Client: I have a target and a starting minibinder of 74 residues. The target is a bacterial PD(D/E)XK endonuclease domain-containing protein, and the sequence may be just one domain of it.
Target sequence: MKLDGQIVGNAGLYFTCYQLSLLGWNVMPTARNARGIDVVAYSGDGKKYIGVQVKALSKRAPVPLGKTLDKVMGDFWVIVNKVSIDPTAFILTPDKVRQLAHRGEKEGRVSFWLQPNAYDVDEFRGAWSRIGRGDSGS
Starting binder sequence: SFFFRIIRELFSAGNPEEAKELFELAEKYNKAMREFKKDPGSPELLKKLEELAQKVSKAFSKLFRKAEKKKKKK

Predicted structure:
């Protein structure tokens, strides 16, 4: 039941690409090679492109955001928890992630987290419609 | 938006043939994804998706590195 972090990340990435594909998007998995963007999605007519950061978790857990919020990027942010059991996605924007981030401090070191109680709510759960569709006009 | 900037950087950094290669690979990946949706138990389609994802990511990374390099030159 304990999965390697790379496998967890890959599972979340594939899940996200599949869900975006169901909404008519063409996808480019970039595997964190573009300023932390994991997926670029583009519309069928090629005129709309979005960047998505994906954070995959094996269970319902806090999402580490790092020492600053500078790495919170993209047009949309997708959290996929329980990737090996019951993958559940939460769709946010970078602005909302920064707004909800919890600042922690331990031994003088600052870290930011997105806590489960902040992201695991009805507003974000399964909210793929927030991203829109790739196979119709906006 | 962040999205619009990424696209502009990709087009300005690469030559037309590199951008064409990337989108041709992406098209193949998305075709395979549509086939996978019809037959999600297929080991052949899953392997094809994994191989194409690597090719797309590699092609994207090449163009993105050129865009970052071009941005640092003034």
């Amino acid at each position: 039941m304990k999965l390697d972090g790379q496998i967890v990340g890959n599972a979340g990435l594939y899940f996200t690409c599949y869900q975006l594909s169901l909404l008519g998007w063409n996808v480019m998995p970039t595997a964190r090679n573009a300023r932390g963007i994991d997926v670029v999605a583009y519309s069928g007519d090629g005129k709309k492109y979005i960047g998505v950061q994906v954070k995959a978790l094996s269970k319902r857990a806090p999402v580490p955001l790092g020492k600053t919020l500078d790495k919170v990027m993209g047009d949309f942010w997708v959290i996929v928890n329980k990737v090996s059991i019951d993958p559940t996605a939460f769709i946010l924007t970078p602005d909302k992630v920064r707004q909800l981030a919890h600042r922690g401090e331990k031994e003088g070191r600052v870290s930011f987290w997105l806590q489960p109680n902040a992201y695991d709510v009805d507003e974000f759960r399964g909210a793929w419609s927030r991203i829109g569709r790739g196979d119709s006009g906006s | 938006s962040f999205f619009f900037r990424i696209i502009r950087e990709l087009f300005s950094a690469g030559n037309p043939e590199e951008a064409k290669e990337l989108f041709e690979l992406a098209e193949k990946y998305n075709k395979a994804m549509r086939e996978f949706k019809k037959d999600p138990g297929s080991p052949e389609l899953l392997k094809k998706l994994e191989e194409l994802a690597q090719k797309v990511s590699k092609a994207f990374s090449k163009l993105f590195r050129k865009a970052e390099k071009k941005k640092k030159k003034k």
What is this protein, and what does the binding site look like?

Consultant: Its family name points to a nuclease-type fold. The site combines a helix carrying Tyr14, Phe15, Cys17, Tyr18 and Ser21, strands carrying Val27, Met28, Val40, Tyr42, Tyr49 and Ile50, and loops that include Thr30, Asn33, Ala34, Arg35 and Asp75. So it is largely greasy and rich in aromatics, with charge at the edges. The binder is three helices, all of which touch it. Structures and binding outcomes alike are computed predictions here; nothing has been measured.

Client: I'm worried Phe23→Leu + Ala26→Gly + Glu50→Gly might wreck binding. Should I be?

Consultant: In the binder's second helix, Phe23 packs against the target's Met28 and Tyr49, and Ala26 against Met28 and Tyr42. Glu50, in the third, only grazes Tyr14. Yes, binding is predicted to worsen, so the starting design remains the running best. The variant has no reliable modelled pose, so its new contacts are unknown. Lost bulk at the greasy center may contribute, but the three mutations can't be separated.

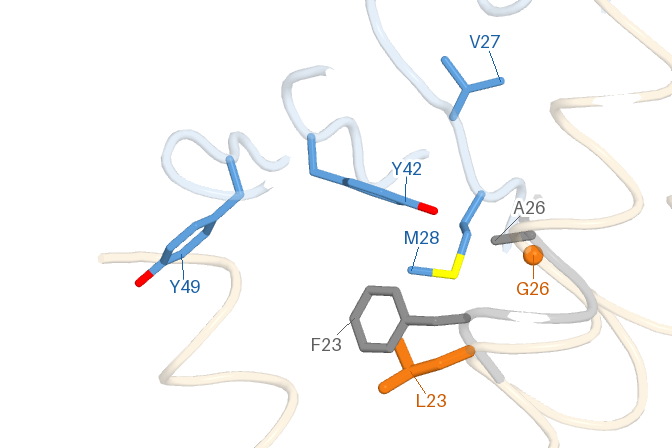
Binder mutations Phe23→Leu and Ala26→Gly near target Val27, Met28, Tyr42 and Tyr49, with old side chains gray, new ones orange and target residues blue. Only one of the repeated predictions is pictured each time, with dashes for its possible hydrogen bonds; the text goes by what most predictions agree on, which may be fewer bonds.

Client: For binding to the target, is the Lys37→Met variant an upgrade or a downgrade?

Consultant: Lys37, on helix 2, lies along the target's Tyr18 and Leu22, and its side chain hydrogen-bonds to Ser21. The prediction is an upgrade, and this variant becomes the running best. Met37 gives up the hydrogen bonds but packs on Tyr18, Ser21 and Leu22. Probably an uncharged, greasy side chain suits those neighbors better than a lysine.

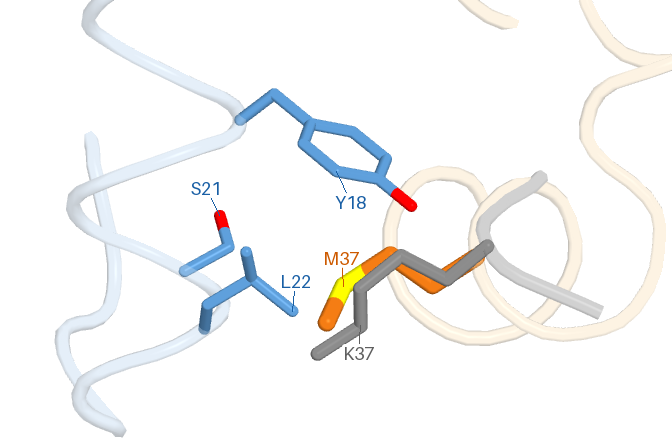
Binder mutation Lys37→Met beside target Tyr18, Ser21 and Leu22.

Client: Suppose Ile6→Phe + Arg34→Ala + Lys38→Gln were present. Would this binder become a poorer binder of the target?

Consultant: Ile6 and Lys38 have no steady contact with the target, and Arg34 just brushes Gly24, Trp25 and Asn26. Yes, a poorer one is expected, and the running best stays. None of the new side chains makes a steady contact either, so the contacts don't explain the drop.

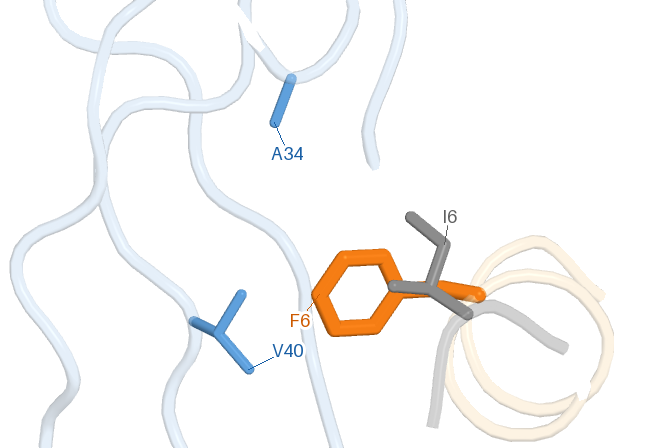
Binder mutation Ile6→Phe, with target Ala34 and Val40 drawn.

Client: I'm worried Glu9→Lys + Leu22→Glu + Asn30→Leu might wreck binding. Should I be?

Consultant: Glu9 touches nothing steadily. On helix 2, Leu22 packs on the target's Met28, while Asn30 packs on Asn26 and its side chain hydrogen-bonds to the backbone of Val27. Yes, binding is predicted to be far worse, and the running best is unchanged. With no trustworthy pose, the new contacts can't be read. A charge facing Met28 is a plausible problem, as is losing Asn30's polar group, but nothing here isolates either.

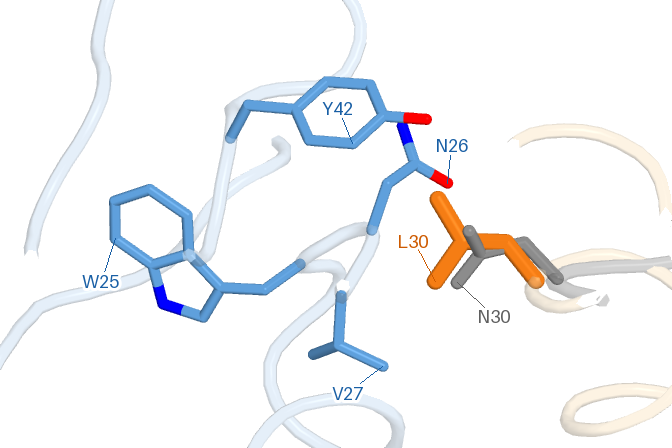
Binder mutation Asn30→Leu near target Trp25, Asn26, Val27 and Tyr42, with the variant laid onto the earlier design's pose.

Client: For binding to the target, is the Phe3→Thr + Val56→Tyr + Arg65→Thr variant an upgrade or a downgrade?

Consultant: Phe3, at the start of helix 1, packs on the target's Ile37, Val40, Ile50 and Gly51. On helix 3, Val56 packs on Met28 and Arg65 grazes Asn33. A large downgrade is predicted, so the running best stays. Thr3 hydrogen-bonds to Asp75 and the backbone of Gly51 but no longer reaches Ile37 or Val40. Tyr56 covers Met28 and Pro29, while binder Phe23 and Phe60 both lose Met28. Thr3's smaller greasy surface may be part of the cause.

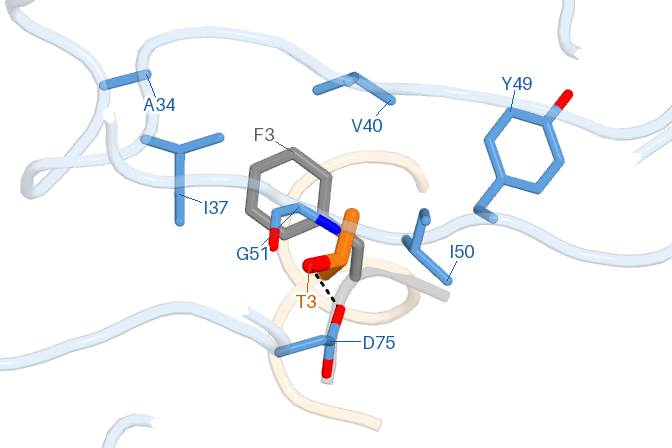
Binder mutation Phe3→Thr near target Ala34, Ile37, Val40, Tyr49, Ile50, Gly51 and Asp75.

Client: Suppose Arg8→His were present. Would this binder become a poorer binder of the target?

Consultant: Arg8, on helix 1, has no steady target contact. No, it is predicted to be about as good as before, and the running best is kept. His8 touches nothing steadily either, which fits a neutral result, although nearby Glu9 gains a salt bridge with the target's Arg35.

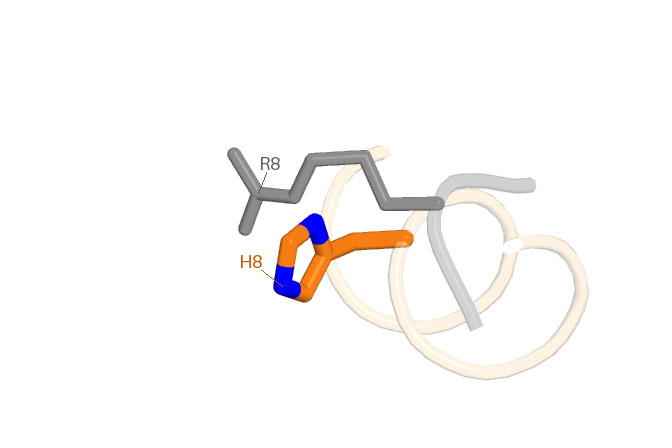
Binder mutation Arg8→His, with no target residue close enough to be drawn.

Client: I'm worried Phe2→Ile + Met33→Gly + Ser61→Thr might wreck binding. Should I be?

Consultant: Phe2 packs on the target's Gly74, and Met33, mid-helix 2, on Cys17, Tyr18 and Ser21. Ser61, on helix 3, packs on and hydrogen-bonds to Asn33. Yes, much weaker binding is predicted, and the running best stands. The pose is too uncertain to show new contacts. Glycine has no side chain to cover Cys17 and Tyr18, a likely but unisolated contributor.

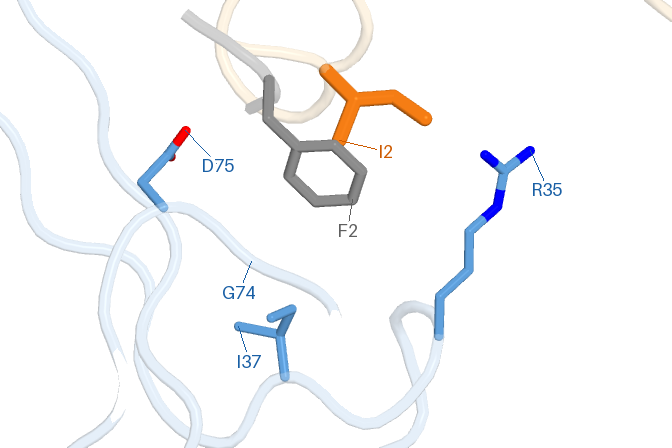
Binder mutation Phe2→Ile, with target Arg35, Ile37, Gly74 and Asp75 drawn.

Client: For binding to the target, is the Glu27→Pro + Glu50→Lys + Glu68→Met variant an upgrade or a downgrade?

Consultant: Glu27 grazes the target's Tyr42, Glu50 packs on Tyr14, and Glu68 forms a salt bridge with Arg35. A severe downgrade is predicted, so the running best remains. Again, no dependable pose emerges. Proline within a helix tends to disrupt it, which may matter most, though losing Glu68's charge could also hurt.

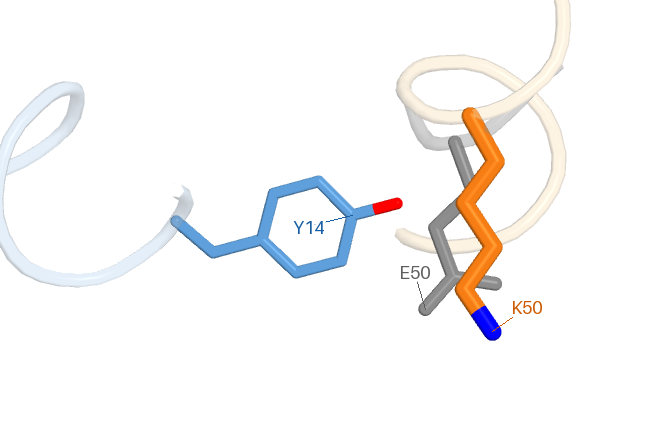
Binder mutation Glu50→Lys beside target Tyr14, with the variant laid onto the earlier design's pose.

Client: Suppose Phe2→Glu + Phe4→Asn + Arg8→His were present. Would this binder become a poorer binder of the target?

Consultant: Phe2 packs on the target's Gly74; Phe4 and Arg8 have no steady contact. No, a better one is predicted, and this variant becomes the running best. Asn4's side chain hydrogen-bonds to the backbone of Tyr49, and His8 now packs on Tyr49. Glu2 touches nothing steadily. Arg8→His looked neutral alone, so the gain probably needs at least one of the other mutations; Asn4's new polar contact is one candidate.

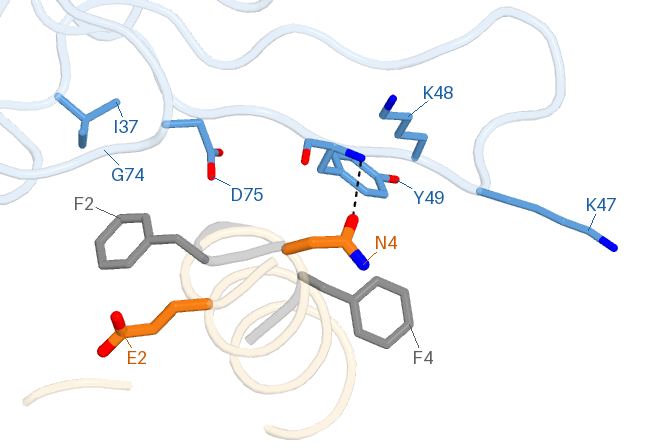
Binder mutations Phe2→Glu and Phe4→Asn near target Ile37, Lys47, Lys48, Tyr49, Gly74 and Asp75.

Client: I'm worried Ile6→Phe + Ile7→Met + Tyr29→Phe might wreck binding. Should I be?

Consultant: Ile6 still lacks a steady contact, Ile7 packs on the target's Tyr49, and Tyr29, on helix 2, packs on Val27 and Pro29. No, the trio should enhance binding, and it is carried forward as the running best. Phe6 now packs on Arg35, Met7 covers Val40 as well as Tyr49, and Phe29 keeps its old contacts. The added greasy contact on helix 1 may help, though the mutations' shares are unknown. Phe6 also appeared in a weaker variant, so its value depends on its company.

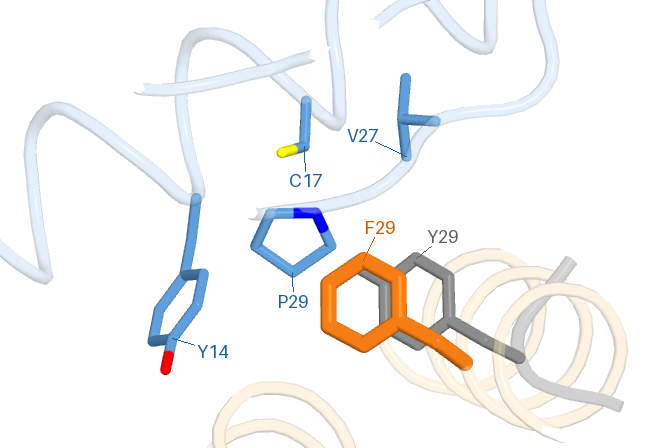
Binder mutation Tyr29→Phe near target Tyr14, Cys17, Val27 and Pro29.

Client: For binding to the target, is the Met33→Leu + Met37→Phe variant an upgrade or a downgrade?

Consultant: Both sit on helix 2: Met33 packs on the target's Cys17 and Tyr18, Met37 on Tyr18, Ser21 and Leu22. An upgrade is predicted, making this the running best. Leu33 keeps its contacts, while Phe37 shifts to Tyr14, Phe15 and Tyr18. An aromatic ring plausibly suits that aromatic cluster, though the pair was tried together.

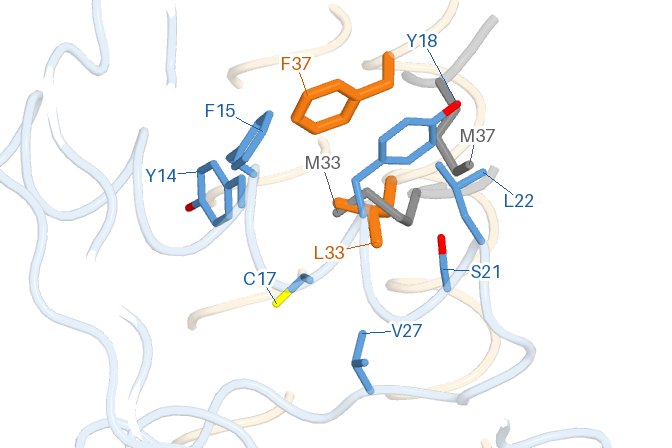
Binder mutations Met33→Leu and Met37→Phe near target Tyr14, Phe15, Cys17, Tyr18, Ser21, Leu22 and Val27.

Client: Suppose Leu33→Ala + Arg34→Tyr + Leu49→Ile were present. Would this binder become a poorer binder of the target?

Consultant: Leu33 packs on the target's Cys17 and Tyr18, Arg34 grazes Tyr18, and Leu49, on helix 3, packs on Tyr14. Yes, a far poorer one is predicted, and the running best stays. Ala33 and Tyr34 make no steady contact, while Ile49 keeps Tyr14. The likeliest reason is that alanine is too small to cover Cys17 and Tyr18.

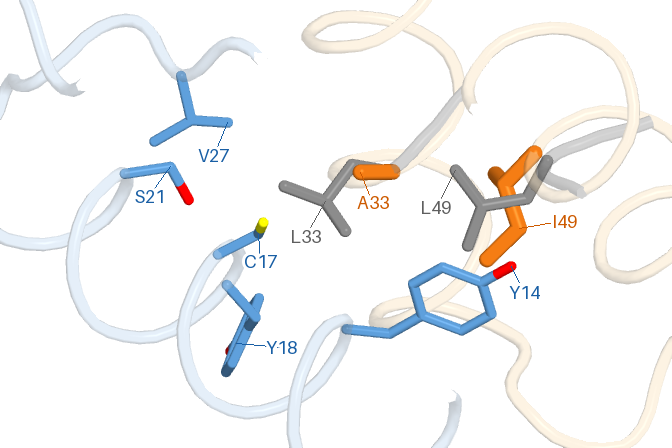
Binder mutations Leu33→Ala and Leu49→Ile near target Tyr14, Cys17, Tyr18, Ser21 and Val27.

Client: I'm worried Glu50→Asp + Phe64→Ala might wreck binding. Should I be?

Consultant: Glu50 packs on the target's Tyr14, and Phe64 only skims Asn33. No, the prediction leaves binding about level, and the running best is retained. Asp50 hydrogen-bonds to Tyr14, while Ala64 touches nothing steadily. Phe64 had little contact to lose, which fits.

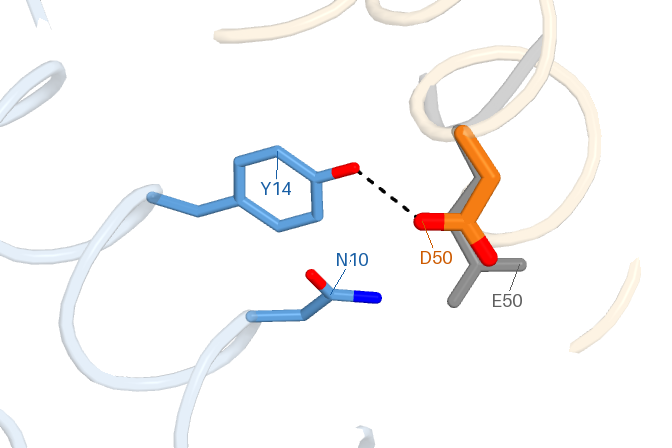
Binder mutation Glu50→Asp near target Asn10 and Tyr14.

Client: For binding to the target, is the Phe3→Arg variant an upgrade or a downgrade?

Consultant: Phe3 now packs on the target's Ile37, Val40, Tyr49, Ile50 and Gly51. A downgrade is predicted, so the running best holds. Arg3 gains a salt bridge with Asp75 but loses Ile37 and Val40. Nearby, Phe6 loses Arg35 and His8 loses Lys47. Apparently the new charge pairing doesn't repay the lost greasy contact.

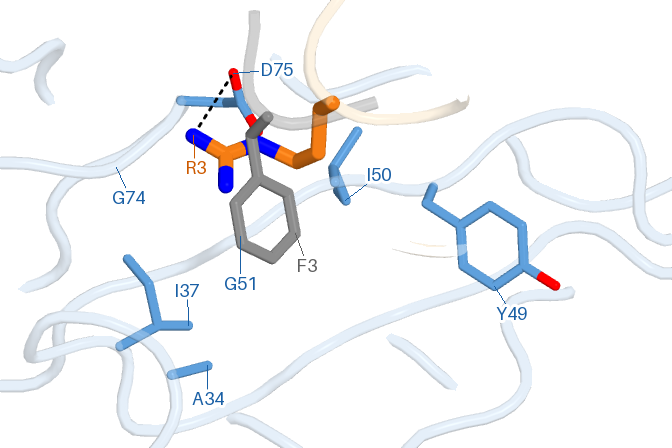
Binder mutation Phe3→Arg near target Ala34, Ile37, Tyr49, Ile50, Gly51, Gly74 and Asp75.

Client: Suppose Lys69→Ala were present. Would this binder become a poorer binder of the target?

Consultant: Lys69, late in helix 3, has no steady target contact. No, about as good as before, by prediction; the running best stays. Ala69 makes no contact either, consistent with a position away from the interface.

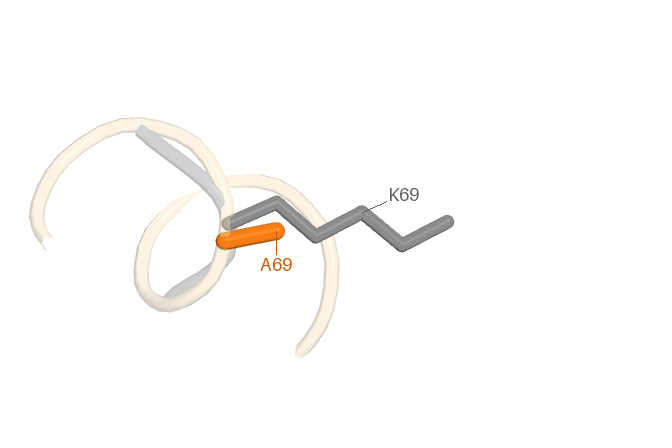
Binder mutation Lys69→Ala, with no target residue close enough to be drawn.

Client: I'm worried Leu49→Val + Val56→Ile + Lys71→Leu might wreck binding. Should I be?

Consultant: Leu49 packs on the target's Tyr14, Val56 on Met28 and Pro29, and Lys71 sits near Arg35, a like charge. No, it seems to leave predicted binding alone, and the running best is kept. Val49 and Ile56 preserve those contacts, and Leu71 makes none. Swapping one greasy side chain for a similar one probably changes little.

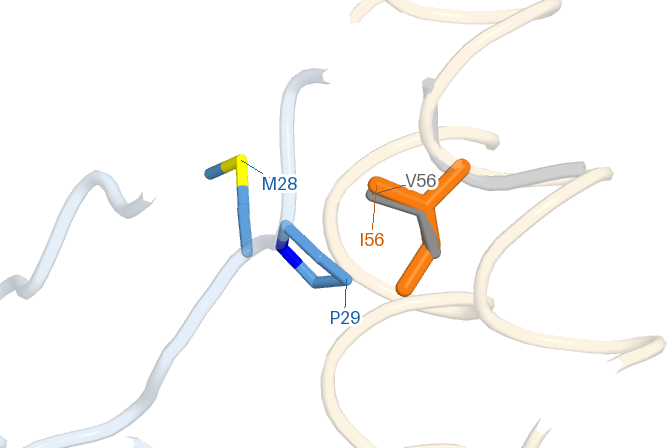
Binder mutation Val56→Ile beside target Met28 and Pro29.

Client: For binding to the target, is the Leu49→Ala + Phe60→Leu variant an upgrade or a downgrade?

Consultant: Leu49 packs on the target's Tyr14; Phe60, also on helix 3, packs on Thr30, Asn33 and Ala34. A downgrade is predicted, and the running best stays. Ala49 loses Tyr14, and Leu60 keeps only Thr30. Reduced side-chain size probably matters, but the two losses can't be weighed separately.

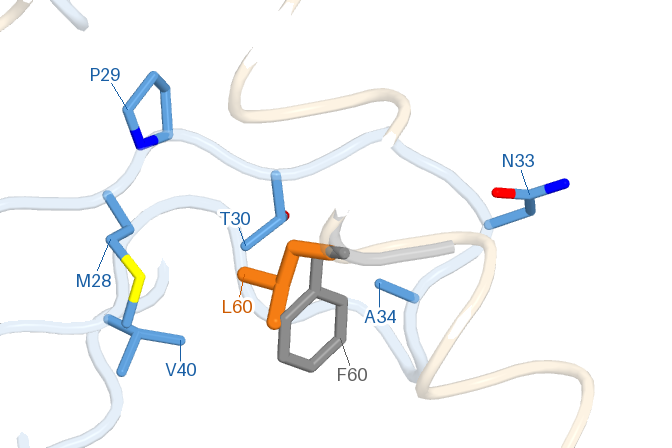
Binder mutation Phe60→Leu near target Met28, Pro29, Thr30, Asn33, Ala34 and Val40.

Client: Suppose Phe11→Tyr + Phe37→Trp + Phe64→Tyr were present. Would this binder become a poorer binder of the target?

Consultant: Phe11 packs on the target's Tyr49, Phe37 on Tyr14, Phe15 and Tyr18, and Phe64 barely meets Asn33. Yes, a far poorer one is predicted, so the running best is unchanged. Tyr11 keeps Tyr49 and Tyr64 gains Ala34, but Trp37 loses Tyr14, and His8 loses Lys47 and Tyr49. The larger Trp37 may fit less well, but these contact changes don't fully explain so large a drop.

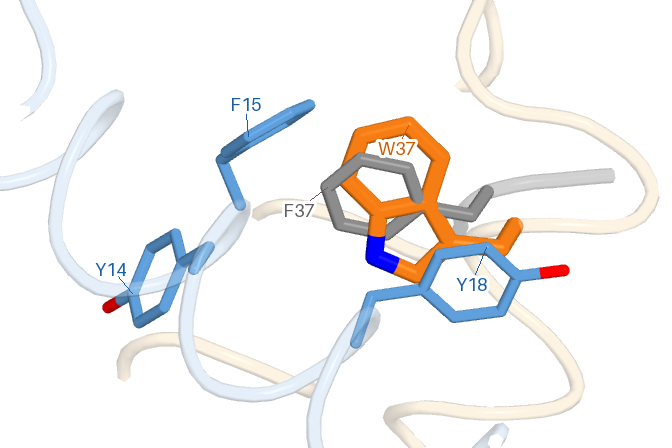
Binder mutation Phe37→Trp near target Tyr14, Phe15 and Tyr18.

Client: Which design finishes on top?

Consultant: The one with Leu33 and Phe37, predicted to bind far better than the start.
Final binder sequence: SEFNRFMHELFSAGNPEEAKELFELAEKFNKALREFFKDPGSPELLKKLEELAQKVSKAFSKLFRKAEKKKKKK

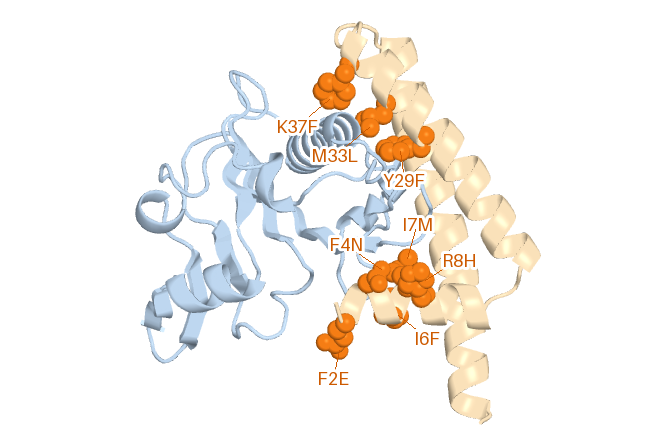
The whole final complex, with the target pale blue, the binder pale orange and the side chains that differ from the start shown as orange spheres.

Client: So what does this target want from a binder?

Consultant: The predictions favor greasy side chains across the center, with polar ones at selected edges.

On helix 1, keep Phe3 against Ile37, Val40 and Ile50: arginine alone lowered the prediction, and threonine did so in company. Asn4 and His8 can serve the Tyr49 edge, though their benefit came within a set.

On helix 2, position 33 wants leucine or methionine over Cys17 and Tyr18; glycine and alanine appeared only in much weaker variants. Position 37 favors methionine over lysine, and phenylalanine looks better still, while tryptophan is doubtful. Leu22, Phe23 and Ala26 cover Met28, and Asn30 hydrogen-bonds to Val27's backbone. Changes there came only in losing groups, so keeping them is cautious rather than proven.

On helix 3, position 49 tolerates valine against Tyr14, but alanine is risky. Position 56 accepts valine or isoleucine, and Phe60 is worth keeping. Positions 64 and 69 seem freer, though tyrosine at 64 belonged to a losing set.

Avoid proline or glycine within the helices, charge facing Met28, and trading greasy contact for a lone salt bridge.